The starting design was a 113-residue nanobody directed against a ribbon-helix-helix domain-containing protein from Rhodospirillales.

Target sequence: MSGHAGQVMQIRNVKINGRRTSIRLEPTLWDAIEDICRREGLGLDDLCNRVAAERPASNFTSSLRCWVVDYYRGTLAAA

Starting nanobody: DVQLQASGGGSVQAGGSLRLSCVASQNLDRFLTLGWYRQVPGSQRERVALINSLGIMYAGSVEGRFTISRDNAKNSIYLQMNNLKPEDSAVYYCRALSSRVYWGQGTQVTVSS

Structure prediction before any mutation:
């Protein structure tokens, strides 16, 4: 048996720039995004739209993952 | 590259008022959230007030006494602090969220009994 516990990727639909977009992420990343939404008082659609606007890249899921990491790094570094 | 300059701190007696200002180097519409945090020595910075396109959030300990506002023309946000208590003494930091988290240098607020 593999030592890698399989996380079933979770798909959620969000509206980005007026279009329904399916986002597939690990549950751990969805938990992080929910935490950020609580901390910032944001909805999922709002967060995703702003990330898309700030990081216009061909792979939005990658941009979102990076943004999540940068968020926590900035919070921990508290300059 | 974002710079935030906080000002308006000072010393007041309990029951007094202060108004903090924070000027951003960029248009405020670029930010996902804007707000104020505060820190006492030895503790983590705690959220005081946030403002975004959906609304405003306050920490329970300041609700009803503090008011956050923004002026897009001046690239500024403000924190009106009324009925100040000694427990409000801290360094107050302006904070902005966009591509990452940005912090201002902070301004000292000291409330004496």

All structures and effects on binding described here came from computational prediction, and none was measured. Numbering runs sequentially along each chain, without an antibody numbering scheme.

The nanobody engaged the target with all three CDR loops. In CDR1, Arg30 formed a salt bridge with target Glu54, Leu32 lay against Leu42 and Arg50, and Thr33 hydrogen-bonded to Glu40. CDR2 covered the target's Glu40 and the following Gly41–Leu42 loop. In CDR3, Arg95 paired with target Glu40, Leu97 rested on Glu40, Trp67 and Tyr71, and the backbone of Ser98 and Ser99 bonded to Trp67 and Arg55. Framework residues reached target Arg39, Ala78 and Ala79.

## Step 1: M57Y

M57Y, in CDR2, scored below the starting design. Methionine and tyrosine both lay against target Gly41, so the ring brought no new partner. The contacts did not explain the decline, and Met57 stayed.

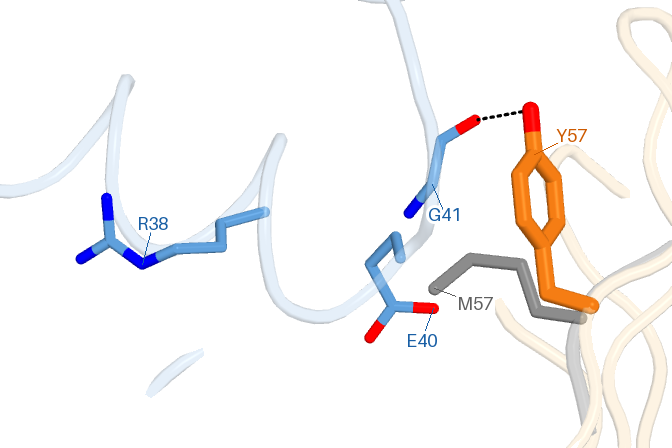
M57Y near target Arg38, Glu40 and Gly41, with the old side chain in gray, the new one in orange and target residues in blue. Here and below, any dashes link polar atoms that lie close in one sampled model; a bond that most other predictions lack is treated as absent in the text.

## Step 2: L97F

The CDR3 mutation L97F was expected to hurt binding badly. Leucine had sat against target Glu40, Trp67 and Tyr71, whereas phenylalanine left the nanobody without a reliable pose. A larger, rigid ring may have fitted this site poorly despite being hydrophobic.

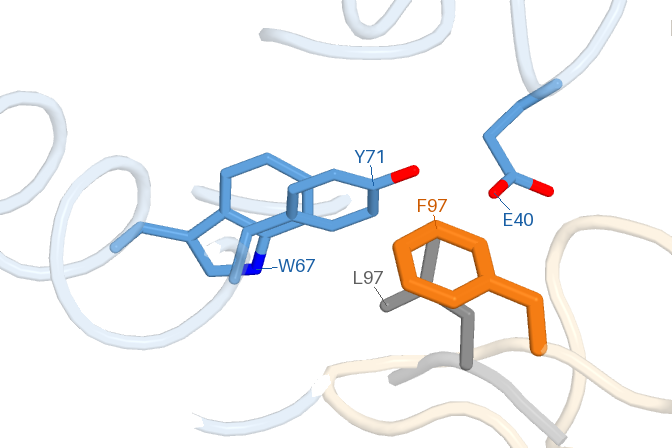
L97F with target Glu40, Trp67 and Tyr71.

## Step 3: R95V

R95V, also in CDR3, was predicted to be very harmful. Valine had neither the reach nor the charge to replace arginine's salt bridge with target Glu40. No dependable complex emerged, suggesting that this ion pair helped anchor the nanobody.

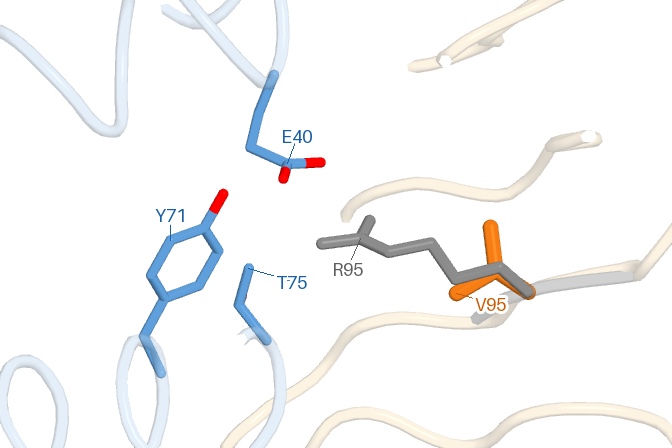
R95V laid onto the earlier pose, with target Glu40, Tyr71 and Thr75.

## Step 4: R95D and S98N

Together, R95D and S98N scored far below the starting design, and the pose became uncertain. Aspartate would have put a negative charge where arginine had paired with target Glu40. Ser98 had bonded to target Trp67 through its backbone, which asparagine could in principle also do. Losing Arg95 was a plausible cause, although the two effects were not separated.

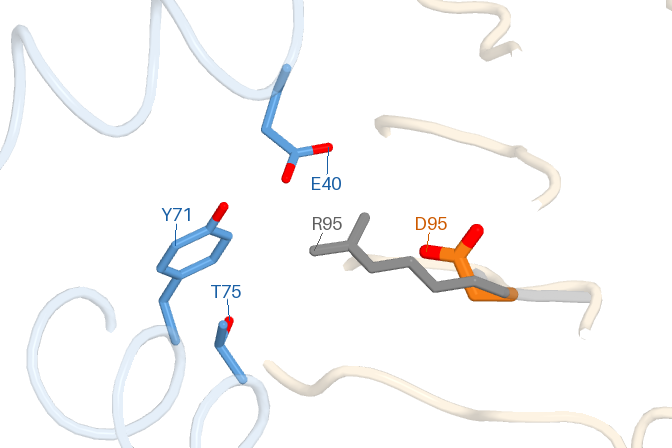
R95D laid onto the earlier pose, with target Glu40, Tyr71 and Thr75.

## Step 5: R30A and L32G

The CDR1 pair R30A and L32G was expected to hurt severely. It removed both the side chain that paired with target Glu54 and the one covering Leu42 and Arg50, and no convincing pose remained. Either loss, or glycine's added flexibility, could have contributed.

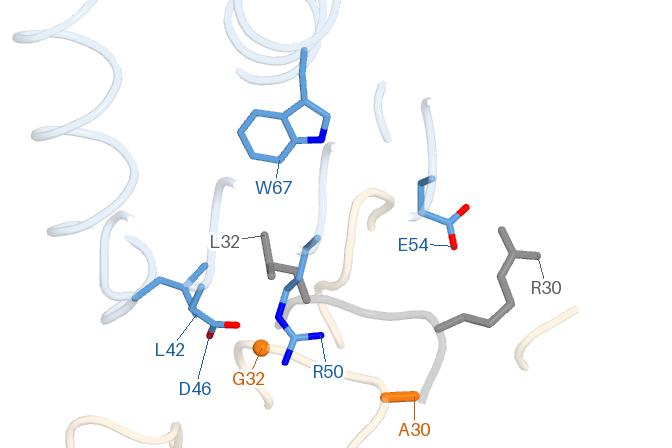
R30A and L32G with target Leu42, Asp46, Arg50, Glu54 and Trp67.

## Step 6: N52S and S98G

N52S in CDR2, combined with S98G in CDR3, was predicted to be helpful. Asn52 had bonded to the backbone of target Glu40 and Gly41 and touched Leu42. Serine kept only the Gly41 bond, but its neighbors gained contacts: Ser53 bonded to target Asp46, and Leu54 settled against Gly41. Gly98 preserved the backbone bond to target Trp67.

Smaller residues may have let the loops seat more closely, though this step could not assign the credit. Both mutations were carried forward in the best design so far.

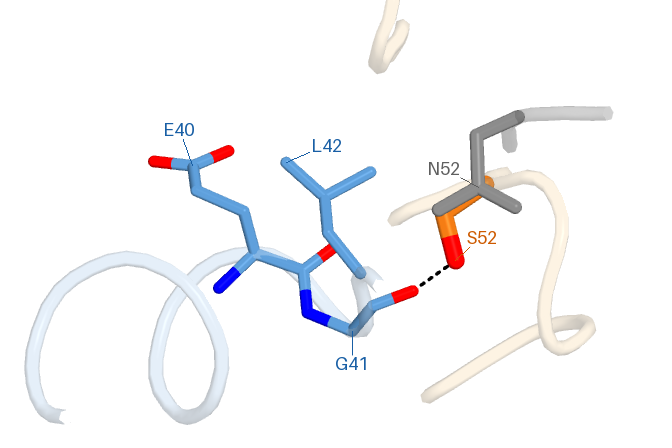
N52S with target Glu40, Gly41 and Leu42.

## Step 7: R95S

R95S scored far below the best design so far. The salt bridge with target Glu40 was gone, and the nanobody could not be placed reliably. A short polar side chain apparently replaced arginine no better than a short hydrophobic one had.

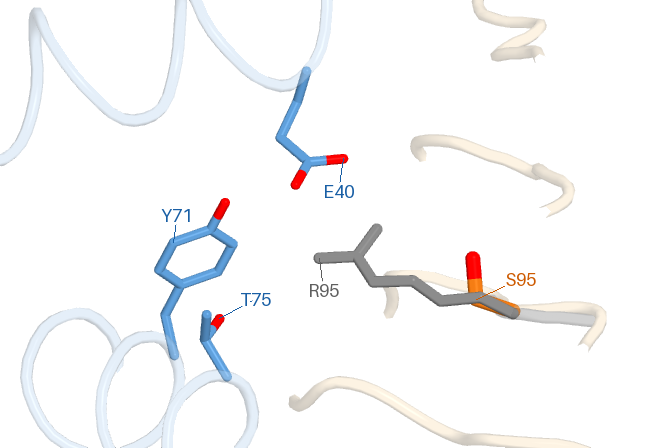
R95S laid onto the earlier pose, with target Glu40, Tyr71 and Thr75.

## Step 8: R30Q

R30Q was predicted to be harmless, with no clear gain, and was not adopted. Glutamine gave up the salt bridge with target Glu54 and only grazed that residue and Arg50. This ion pair therefore seemed dispensable, which pointed toward L32G as the likelier problem in step 5.

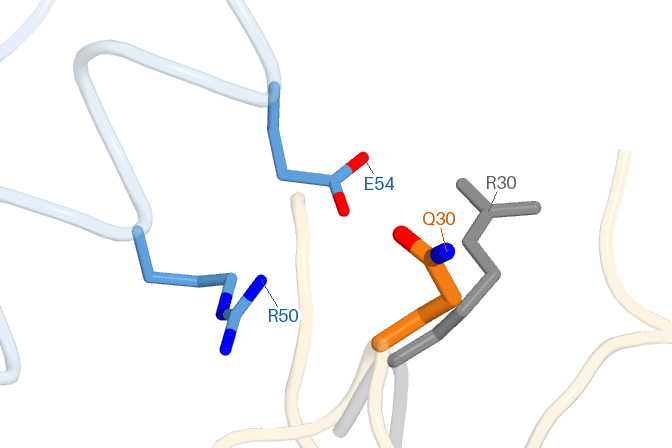
R30Q with target Arg50 and Glu54.

## Step 9: F31Q

In CDR1, F31Q was expected to hurt a great deal. Phe31 had only brushed target Arg50, yet glutamine left the pose in doubt. So slight a contact did not explain the result; the ring may instead have supported the shape of the loop.

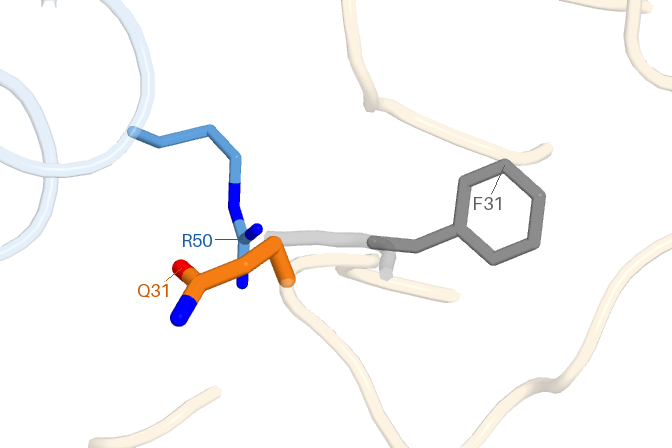
F31Q laid onto the earlier pose, with target Arg50.

## Step 10: T33S and S99G

T33S in CDR1 and S99G in CDR3 together scored above the best design so far. Ser33 kept threonine's hydrogen bond to target Glu40 while giving up its packing against Glu40 and Leu42. Gly99 retained the backbone bond to target Arg55 but lost the one to Trp67.

The gains appeared elsewhere: the backbone of Arg30 bonded to target Arg50, Leu54 formed a backbone-to-backbone bond with Gly41, and Met57 reached Glu40. Trimming side chains may have allowed this adjustment. Both mutations were kept, with their separate contributions unknown.

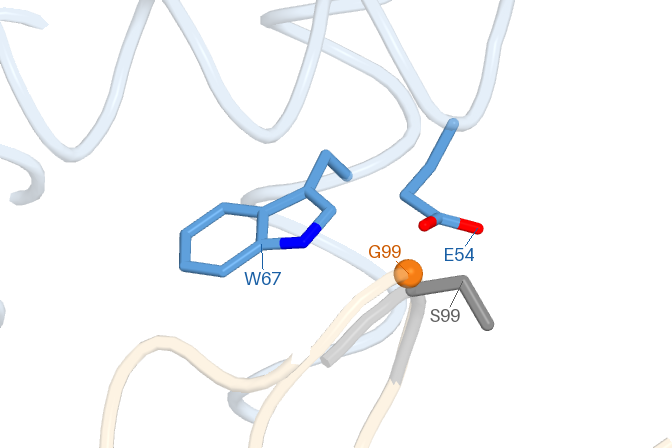
S99G with target Glu54 and Trp67.

## Step 11: R30E and L97F

Combining R30E with L97F was predicted to be strongly harmful. Glu30 kept the backbone bond to target Arg50 and no longer put a positive charge beside it, but lost the Glu54 salt bridge. Phe97 added target Leu42 and Leu47 to leucine's contacts, and Gly98 gained a backbone bond to Arg50.

Meanwhile, nanobody Leu32 lost target Leu47, Asp29 lost its bond to Arg50, and Arg45 left Ala78. The ring may have gained contacts at its neighbors' expense, consistent with step 2, although R30E could also have mattered.

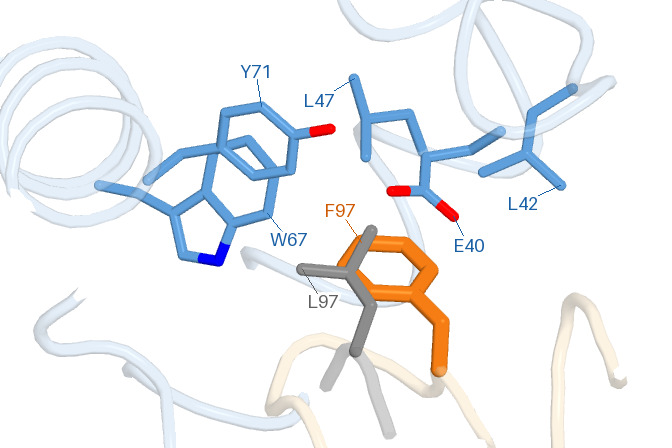
L97F with target Glu40, Leu42, Leu47, Trp67 and Tyr71.

## Step 12: S33N and S53E

With S33N in CDR1 and S53E in CDR2, the design scored far lower and had no trustworthy pose. The serines had hydrogen-bonded to target Glu40 and Asp46, respectively. Asparagine may have crowded the first site, and glutamate would be expected to repel Asp46 at the second.

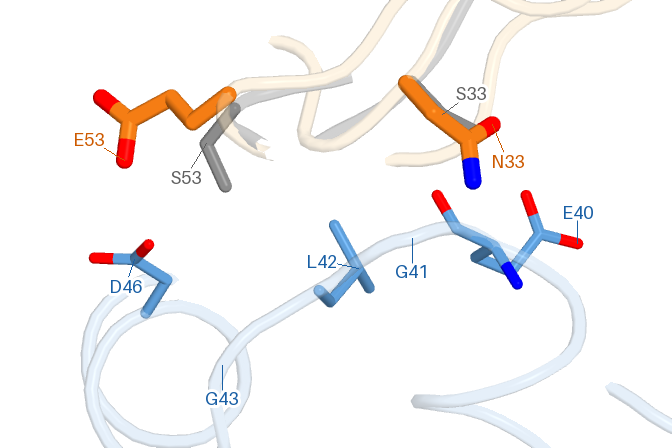
S33N and S53E laid onto the earlier pose, with target Glu40, Gly41, Leu42, Gly43 and Asp46.

## Step 13: G99D

G99D was expected to make little difference, so Gly99 remained. Aspartate kept the backbone bond to target Arg55, added a salt bridge with it and restored the backbone bond to Trp67. However, it also lay against the like-charged Glu54, and nanobody Leu32 lost target Leu47. These gains and costs plausibly canceled.

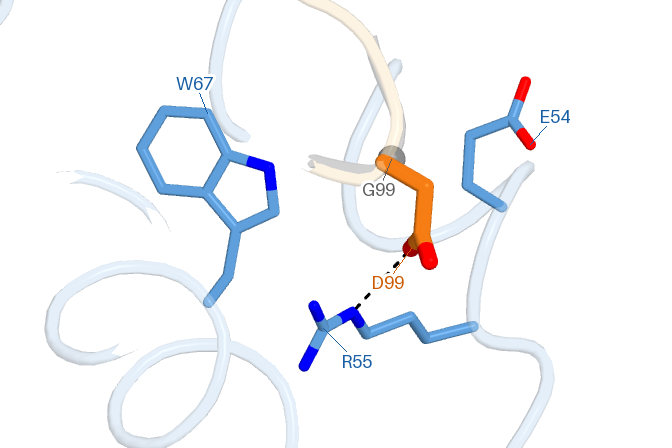
G99D with target Glu54, Arg55 and Trp67.

## Step 14: S33P and R100K

S33P, paired with R100K in CDR3, was predicted to be highly harmful. Proline touched target Glu40 and Leu42 but had no hydroxyl to continue serine's hydrogen bond. Lys100 lay against target Glu54, whereas arginine had only skimmed Arg55 and Trp67.

The backbones of nanobody Leu32 and Leu97 gained bonds to target Arg50, but Asp29 lost its own, and Leu32 came away from Leu42 and Leu47. Proline may have distorted CDR1, though its effect was not isolated.

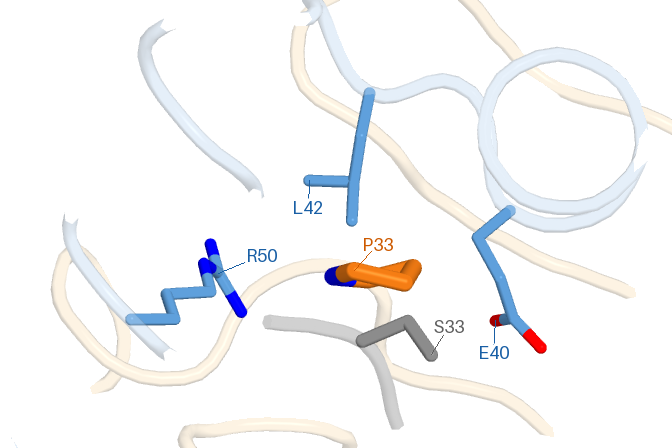
S33P with target Glu40, Leu42 and Arg50.

## Step 15: L32F

L32F was expected to help, and became the best design so far. Phenylalanine kept leucine's contacts with target Leu42, Leu47, Arg50 and Trp67 and extended to Val51 and Glu54. The backbone bonds from nanobody Asp29 and Arg30 to target Arg50 gave way to one from Phe31, and Met57 left Glu40. Fuller coverage of this largely hydrophobic patch probably outweighed those losses.

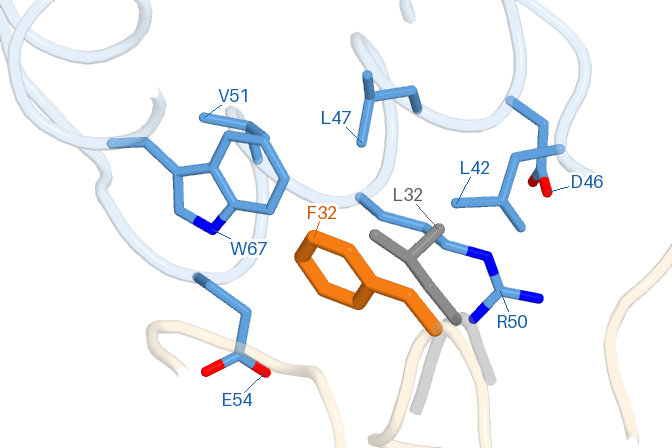
L32F with target Leu42, Asp46, Leu47, Arg50, Val51, Glu54 and Trp67.

## Step 16: L97Y

L97Y scored well below the best design so far, by a large margin. Leucine's fit against target Glu40, Trp67 and Tyr71 gave way to an uncertain pose. As with phenylalanine, the site seemed poorly shaped for an aromatic ring.

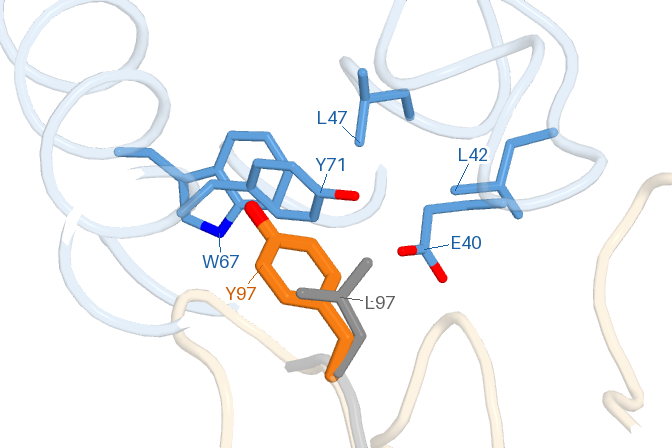
L97Y laid onto the earlier pose, with target Glu40, Leu42, Leu47, Trp67 and Tyr71.

## Step 17: F31W and R95F

F31W together with R95F was expected to hurt greatly. The nanobody took a different pose, in which Trp31 had no consistent target contact to replace Phe31's backbone bond to Arg50. Phe95 lay against target Gly74, and the Glu40 salt bridge was gone. That loss fitted the earlier results at position 95, leaving tryptophan's own effect unknown.

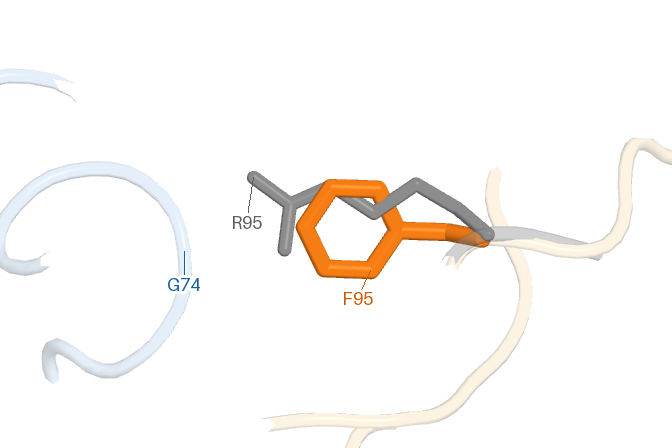
R95F with target Gly74, the old nanobody laid onto the new pose.

## Step 18: G98S

G98S, which restored the original serine, was predicted to be very harmful. Both residues made the backbone bond to target Trp67, so the contacts offered no explanation. Glycine may have allowed a loop conformation that serine disfavored. The result suggested that S98G had contributed in step 6, although the design had changed since then.

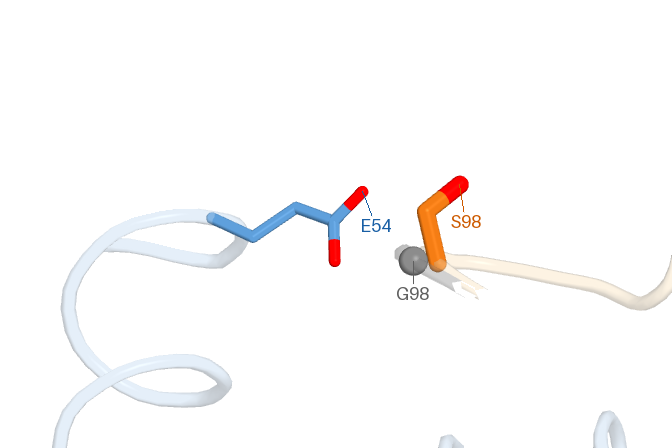
G98S with target Glu54.

## What the predictions favored

The best design overall came from step 15 and carried L32F, T33S, N52S, S98G and S99G. It scored far above the starting design, and its interface was predicted with confidence.

Final nanobody: DVQLQASGGGSVQAGGSLRLSCVASQNLDRFFSLGWYRQVPGSQRERVALISSLGIMYAGSVEGRFTISRDNAKNSIYLQMNNLKPEDSAVYYCRALGGRVYWGQGTQVTVSS

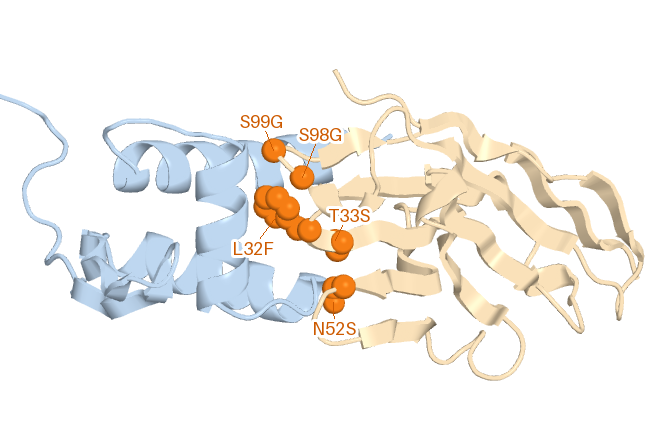
The final complex, with the target in pale blue, the nanobody in pale orange and side chains that differ from the start as orange spheres.

The predictions favored an interface built around target Glu40, met by arginine at nanobody position 95 and a small hydroxyl side chain at 33. Beside it, two hydrophobic sites preferred different shapes: phenylalanine at 32 for the target's Leu42, Leu47, Val51 and Trp67, and leucine at 97 against Trp67 and Tyr71. The best design also had serines at 52 and 53, facing the target's Gly41 loop and Asp46. Phe31 and Gly98 mattered more than their contacts suggested, whereas positions 30 and 99 tolerated glutamine and aspartate, respectively.

The predictions argued against replacing Arg95, placing an aromatic ring at 97, or introducing Tyr57, Gln31 or Ser98. With less certainty, because they were tried only in pairs, they also disfavored glycine at 32, asparagine or proline at 33, and an acidic residue at 53 facing target Asp46.